# Side-chain preferences of a nanobody modelled against UPF0102 protein Cha6605_3399

The target is the UPF0102 protein Cha6605_3399 from Cyanophyceae, or possibly one domain of it: MNTGKQGEEVVAQWLTHRGGKILHHRWRWKRGEIDLIAIEADTLLFIEVKTRNRANWDADGLLAITPQKQATIVRSAELFLLKYPHLSEYPCRFDVAIVRHQPIDRSIVGIPLQIVTDLTTDERWLLLDYITSAFDGV

The starting binder is a nanobody (VHH) of 117 residues: QLQLVESGGGLVQAGGSLRLSCTASGSTFRMGWFRQGPGKEREFVASIFWLVGGTYYVDSVKGRFTISRDNAKNTLYLQMNSLKSEDTAVYYCAAKASFSSPKFDHWGKGTRVTVSS

Backbone model:
Amino acid sequence: MNTGKQGEEVVAQWLTHRGGKILHHRWRWKRGEIDLIAIEADTLLFIEVKTRNRANWDADGLLAITPQKQATIVRSAELFLLKYPHLSEYPCRFDVAIVRHQPIDRSIVGIPLQIVTDLTTDERWLLLDYITSAFDGV
Amino acid sequence: QLQLVESGGGLVQAGGSLRLSCTASGSTFRMGWFRQGPGKEREFVASIFWLVGGTYYVDSVKGRFTISRDNAKNTLYLQMNSLKSEDTAVYYCAAKASFSSPKFDHWGKGTRVTVSS
């Protein structure tokens, strides 16, 4: 089961549908890594994708990013801008996407922002929330 | 409120050296040096990504100037060697305080560097 990659895909589709442009999926360079990088409305987005399934769902998915993980993402964003210096003129933002992974026959509670279904495994990924400016890079 | 205080300017003979310092009152994403010579527009000199240490220089100072930082002291440096009369300027410390800033948006008051021939 490839829950991380499909979780990123549902976020990428949602961003694309609202006019965003995906620059990188699972960007890696040196020791930096970022789940998803996009441009939307002249803002460079560094996106952490949190995929939850039944076993690891908590009541407040908003608290999923530890200070250590935030620092790691910030370092990765600096490495990205070092590699692509022409992008350093964009305002940047750190966002978090909350994705649920569940079987296709399970009821959907609420209105997800986006759904991706894999009919070969009878599973789907629901973009439940997208938190803009989830933390500061400083 | 992020504040930047430069020091280390002065009068120096051509071919000499000078080291500028800039102390920041808080965290920053990227810092740099700009300068404004007599009758000229302010121009970029050098910058450094604060966490990872990557640097960039304008071509006219490459090989002569070195930007560096001390994260523990929140201090930015510019080592200026082989100074020329055209390096005469007021040097400004600048910062992007956060990733959300599109430009250098915090500025010091500047420190004057005069290179005599």

The site centres on a target helix that presents Val74, Arg75, Ala77, Glu78, Leu79, Leu81 and Leu82. Nearby lie the target's Ser88, a loop from Glu89 to Pro91, the strand residues Cys92 and Phe94, and the end of the chain at Gly137 and Val138. The surface thus mixes nonpolar side chains with charged ones and with backbone groups available for hydrogen bonding.

All three of the nanobody's complementarity-determining regions (CDRs) meet this surface: CDR1 through Ser27, Phe29 and Arg30, CDR2 through Phe49, Leu51 and Val52, and CDR3 through Lys96, Phe99 and Pro102. Numbering is sequential along each chain and follows no antibody scheme.

All structures here are computed, and every statement about binding is a prediction drawn from a modelled interface, not a measurement. Each candidate is compared with the parent sequence, meaning the best design at that point.

## 1. F99W

The change F99W, in CDR3, is predicted to be very helpful. The binder's Phe99 lies among the target's Val74, Ala77, Glu78, Leu81, Cys92, Phe94 and Gly137, and forms a main-chain hydrogen bond with the backbone of Cys92. Trp99 keeps all of this, reaches the target's Phe46, and adds a hydrogen bond to the backbone of Gly137.

An indole offers more nonpolar surface than a phenyl ring and carries an NH donor, so it probably fills this largely hydrophobic pocket better while satisfying a polar group at its edge. This candidate becomes the parent sequence.

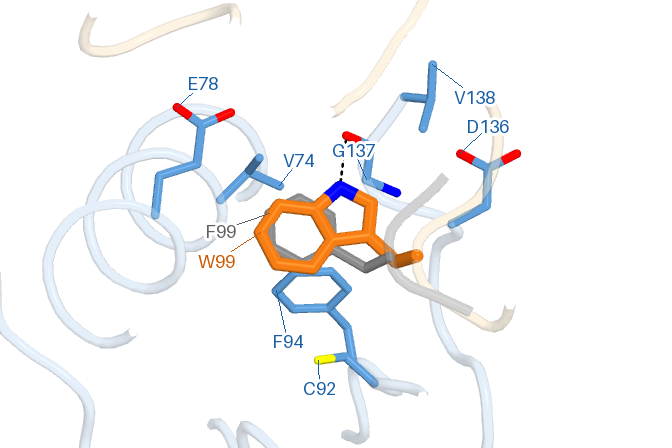
The F99W change, with the old side chain in gray, the new one in orange, and target residues including Val74, Glu78, Cys92, Phe94 and Gly137 in blue. Dashes in these pictures mark polar contacts in a single prediction; the text follows the consensus of the predictions, so the two can differ.

## 2. F49Y

In CDR2, F49Y is predicted to be helpful. Tyr49 rests against the target's Glu78, Leu81 and Leu82, just as Phe49 does. Elsewhere, the binder's Tyr56 loses a hydrogen bond to the backbone of the target's Leu81 and its contact with the target's Pro85.

These contacts do not explain the gain. The added hydroxyl may suit a partly exposed position while the ring continues to cover the leucines, although no new hydrogen bond appears. Tyr49 is carried forward alongside Trp99.

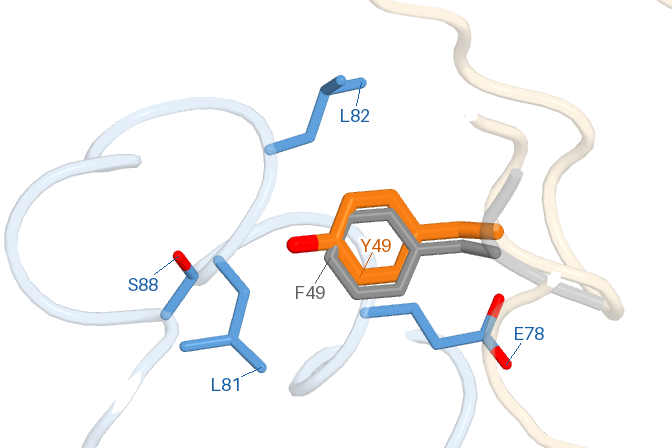
The F49Y change beside the target's Glu78, Leu81, Leu82 and Ser88.

## 3. A97V

A97V is predicted to be harmless, leaving the candidate about level with the parent sequence. At this CDR3 position, alanine and valine alike only graze the target's Val138. The extra methyl groups apparently find little to bury and nothing to collide with, and Ala97 stays.

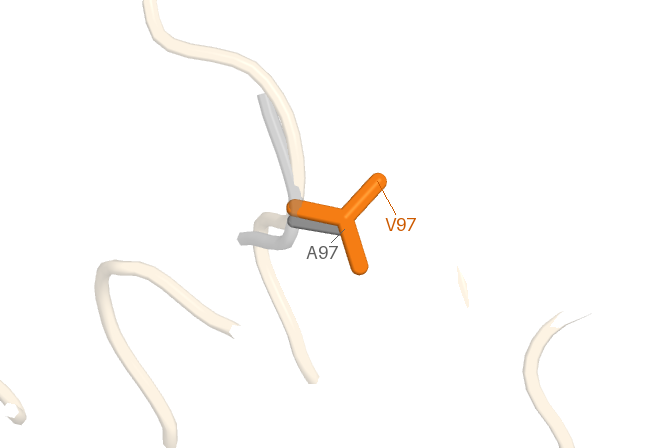
The A97V change, with no target residue near enough to be drawn.

## 4. W50L

The CDR2 change W50L is predicted to be harmful. Both Trp50 and Leu50 make only glancing contact with the target's Glu78, and the candidate falls behind even though the binder's Arg30 gains a salt bridge with the target's Glu89.

Direct contacts leave the loss unexplained. One possibility is that the indole supports the shape of CDR2, whose neighbouring residues lie on the target helix. Trp50 is retained.

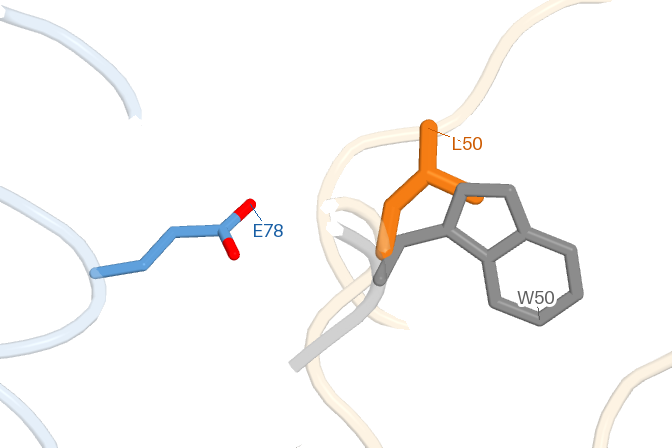
The W50L change near the target's Glu78.

## 5. W99I

Placing isoleucine in CDR3 through W99I is predicted to be very harmful. Ile99 keeps the main-chain hydrogen bond with the target's Cys92 and touches the strand residues Phe46, Cys92 and Phe94. However, it gives up the tryptophan's contacts with Val74, Ala77, Glu78 and Leu81 on the target helix, as well as both the packing and the hydrogen bond at Gly137.

The smaller, branched side chain seems unable to span the pocket from strand to helix. A contact gained between the binder's Phe29 and the target's Glu78 does not compensate, and the parent sequence keeps Trp99.

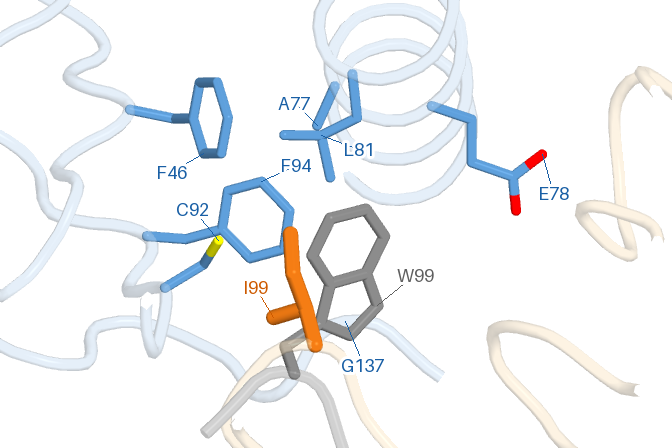
The W99I change among the target's Phe46, Ala77, Glu78, Leu81, Cys92, Phe94 and Gly137.

## 6. Y49W

Y49W, which enlarges a CDR2 ring, is predicted to be strongly harmful. Trp49 still meets the target's Glu78, Leu81 and Leu82 and also extends to Ser88, so no lost contact accounts for the result.

Since phenylalanine and tyrosine both fare better here, the space over the helix may suit a single ring and accept a fused one only with strain. Touching more of the target does not necessarily mean fitting it better. Tyr49 remains.

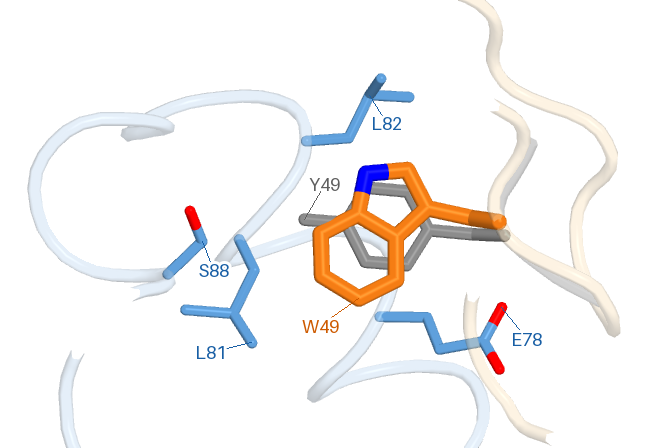
The Y49W change with the target's Glu78, Leu81, Leu82 and Ser88.

## 7. W50H

Exchanging tryptophan for histidine, W50H, is predicted to be harmful. His50, like Trp50, merely brushes the target's Glu78, so the contacts again offer no reason. A small polar ring does not replace the indole, and neither does leucine, which is consistent with a role for tryptophan's size or shape within CDR2. The change is dropped.

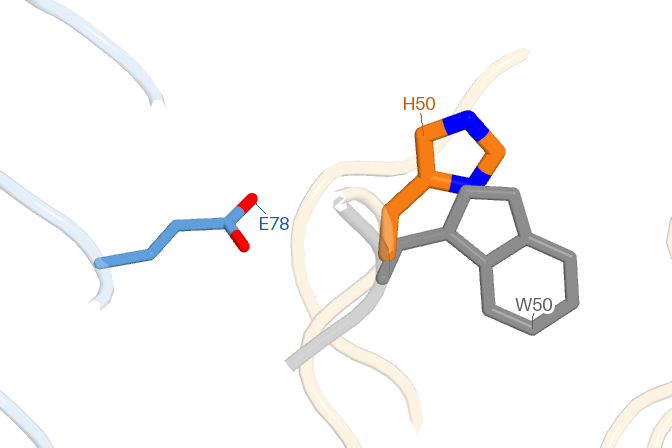
The W50H change next to the target's Glu78.

## 8. P102L

In CDR3, the change P102L is predicted to be harmful. In the parent sequence, Pro102 skims the target's Ser88, Glu89, Tyr90 and Pro91. Leu102 sits more firmly against Pro91, and the binder's Phe29 gains contact with the target's Glu78.

Added packing would not ordinarily be a penalty, so the cause may lie in the binder's backbone. Proline restricts main-chain rotation and could help hold the loop that presents Trp99. Pro102 is kept.

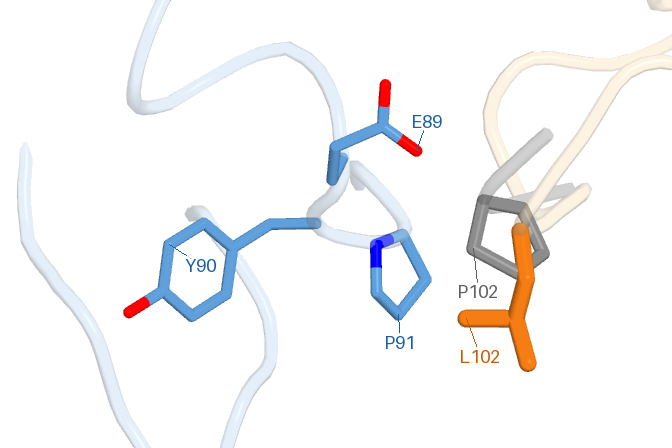
The P102L change beside the target's Glu89, Tyr90 and Pro91.

## 9. W50Y

W50Y is predicted to be very harmful. Tyr50 has the same marginal contact with the target's Glu78 as Trp50, while the binder's Tyr56 and Pro102 gain packing against the target's Pro85 and Pro91, respectively.

Nothing in these contacts explains so large a loss. Together with the leucine and histidine candidates, the result suggests that neither hydrophobicity nor aromaticity alone is enough at this position. Trp50 stays in the parent sequence.

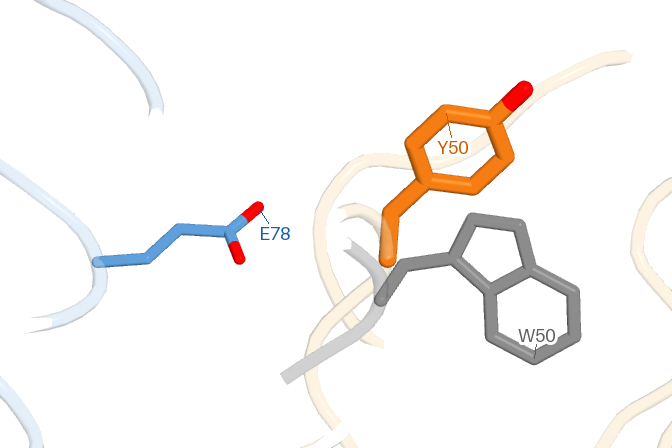
The W50Y change, drawn with the target's Glu78.

## 10. L51V

Shortening a CDR2 side chain with L51V is predicted to be helpful. Leu51 lies against the target's Val74 and Glu78, whereas Val51 lies against Arg75 and Glu78. Both form a hydrogen bond from their backbone to Glu78.

Arginine and glutamate have nonpolar stems beneath their charged tips, and a compact valine may nestle against these more comfortably. Its branching close to the main chain could also steady the hydrogen-bonded backbone. The candidate, which now carries Tyr49, Val51 and Trp99, becomes the parent sequence.

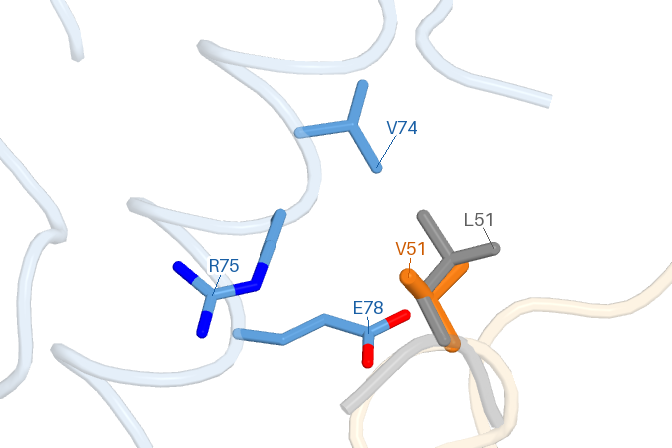
The L51V change alongside the target's Val74, Arg75 and Glu78.

## 11. F29Y

The CDR1 change F29Y is predicted to be harmless but brings no clear gain. Phe29 rests on the target's Leu81, while Tyr29 touches Glu78 and Leu81 only lightly. That this loosening costs so little suggests a secondary role for the contact. The parent sequence retains Phe29.

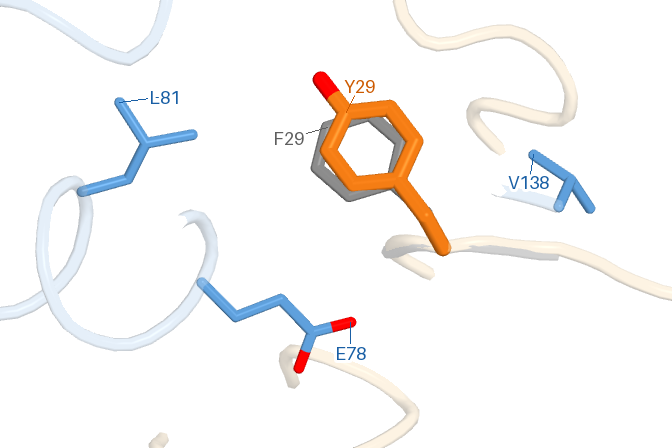
The F29Y change with the target's Glu78, Leu81 and Val138.

## 12. V51F

V51F is predicted to be strongly harmful. Phe51 has the same target partners as Val51, namely Arg75 and Glu78, and keeps the backbone hydrogen bond to Glu78, so the contacts alone do not reveal the problem.

The trend in size is more informative, with valine favored over leucine and phenylalanine far behind valine. CDR2 probably approaches the helix too closely here to house a bulky group comfortably. Val51 is kept.

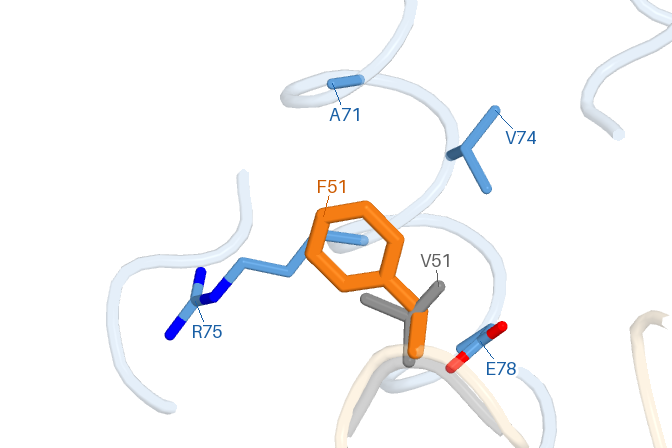
The V51F change near the target's Ala71, Val74, Arg75 and Glu78.

## 13. Y49P

Introducing proline into CDR2, Y49P, is predicted to be very harmful. Tyr49 covers the target's Glu78, Leu81 and Leu82, but the proline candidate cannot be placed reliably on the target, so its contacts are unknown. Proline removes both the aromatic ring and the backbone NH while constraining the main chain, and any of these effects could disturb the loop. The change is not adopted.

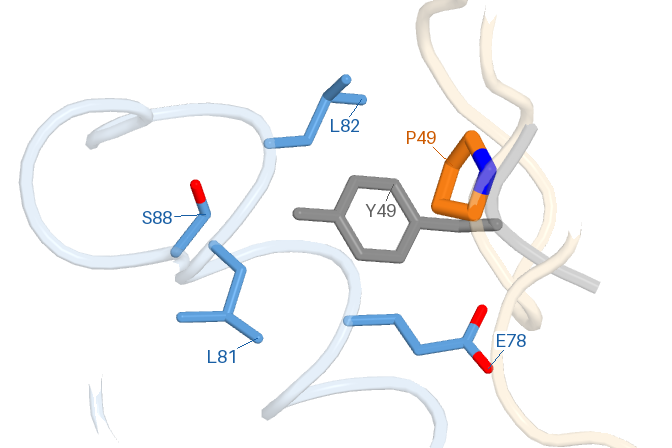
The Y49P variant laid onto the pose of the parent sequence, with the target's Glu78, Leu81, Leu82 and Ser88.

## 14. T55V

At the end of CDR2, T55V is predicted to be neutral. Threonine and valine have similar shapes, and each just reaches the target's Leu82. Swapping a hydroxyl for a methyl group probably matters little where so little surface is buried against the target. Thr55 remains.

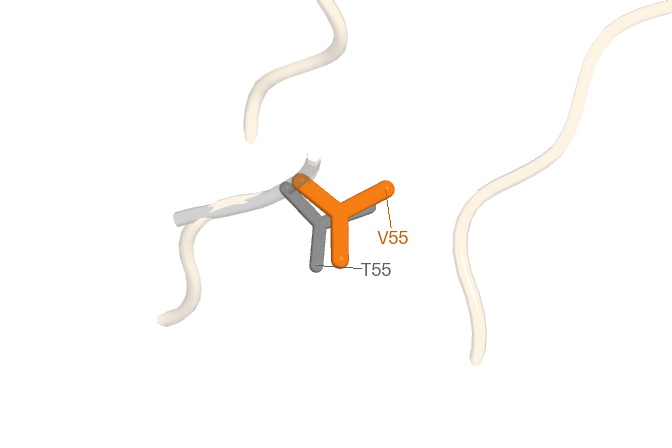
The T55V change, with no target residue within drawing range.

## 15. R30K

R30K, in CDR1, is predicted to be harmless, with no evident benefit. Although Arg30 hydrogen-bonds to the target's Ser88 in the starting design, it hardly touches that residue in the current parent sequence, and Lys30 makes no consistent target contact. The change preserves the positive charge and appears to sacrifice little. Arg30 is retained.

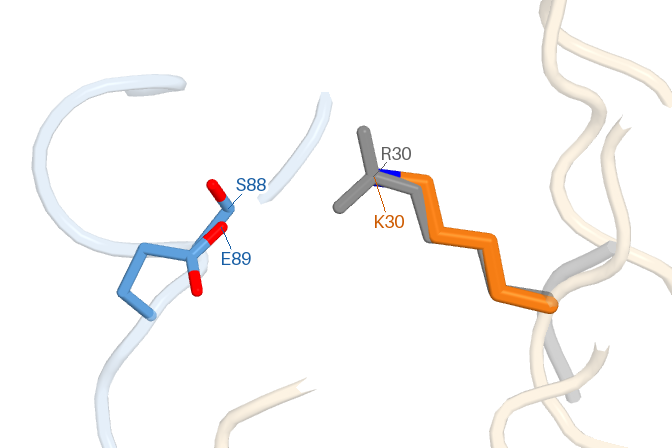
The R30K change near the target's Ser88 and Glu89.

## 16. T28L

The change T28L is predicted to be neutral. At this CDR1 position, both threonine and leucine make only faint contact with the target's Val138. As at binder position 97, a larger nonpolar side chain seems to find no useful surface at this edge of the site, and Thr28 stays.

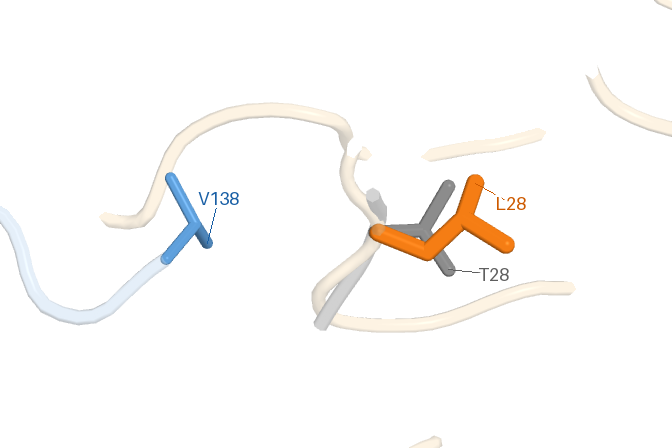
The T28L change beside the target's Val138.

## The resulting design and what the target favors

The best design combines F49Y, L51V and F99W. It is predicted to bind far better than the starting nanobody, and its interface is modelled with confidence.

Its sequence is: QLQLVESGGGLVQAGGSLRLSCTASGSTFRMGWFRQGPGKEREFVASIYWVVGGTYYVDSVKGRFTISRDNAKNTLYLQMNSLKSEDTAVYYCAAKASWSSPKFDHWGKGTRVTVSS

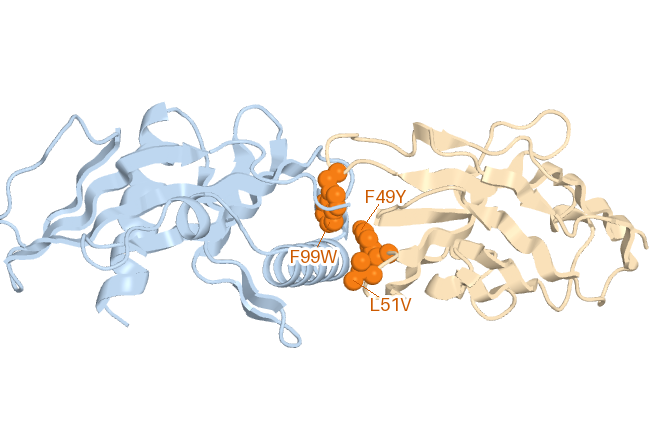
The whole final complex, with the target in pale blue, the binder in pale orange, and the side chains that differ from the start as orange spheres.

The predictions favor a binder that fills the pocket between the target's helix and its strand residues Phe46, Cys92 and Phe94. Of the residues tried at binder position 99, tryptophan does this best, combining a broad ring with hydrogen bonds to the target backbone at Cys92 and Gly137. Along the helix, they favor a single aromatic ring at binder position 49, preferably tyrosine, and a compact valine at position 51. The target's Glu78 is central to this arrangement, contacting all three residues and accepting backbone hydrogen bonds from the binder's Val51 and Val52.

Around this core, the binder's Ser27 and Phe29 rest on the target's Val138 and Leu81, and its Lys96 bonds to the backbone of the target's Ser88, although positions 27, 52 and 96 remain untested. The changes tried at binder positions 28, 29, 30, 55 and 97 make little predicted difference. The predictions argue against isoleucine at 99, tryptophan or proline at 49, and a bulky ring at 51. They also favor leaving the binder's Trp50 and Pro102 in place, since every replacement tried is predicted to be harmful even though both residues touch the target only lightly.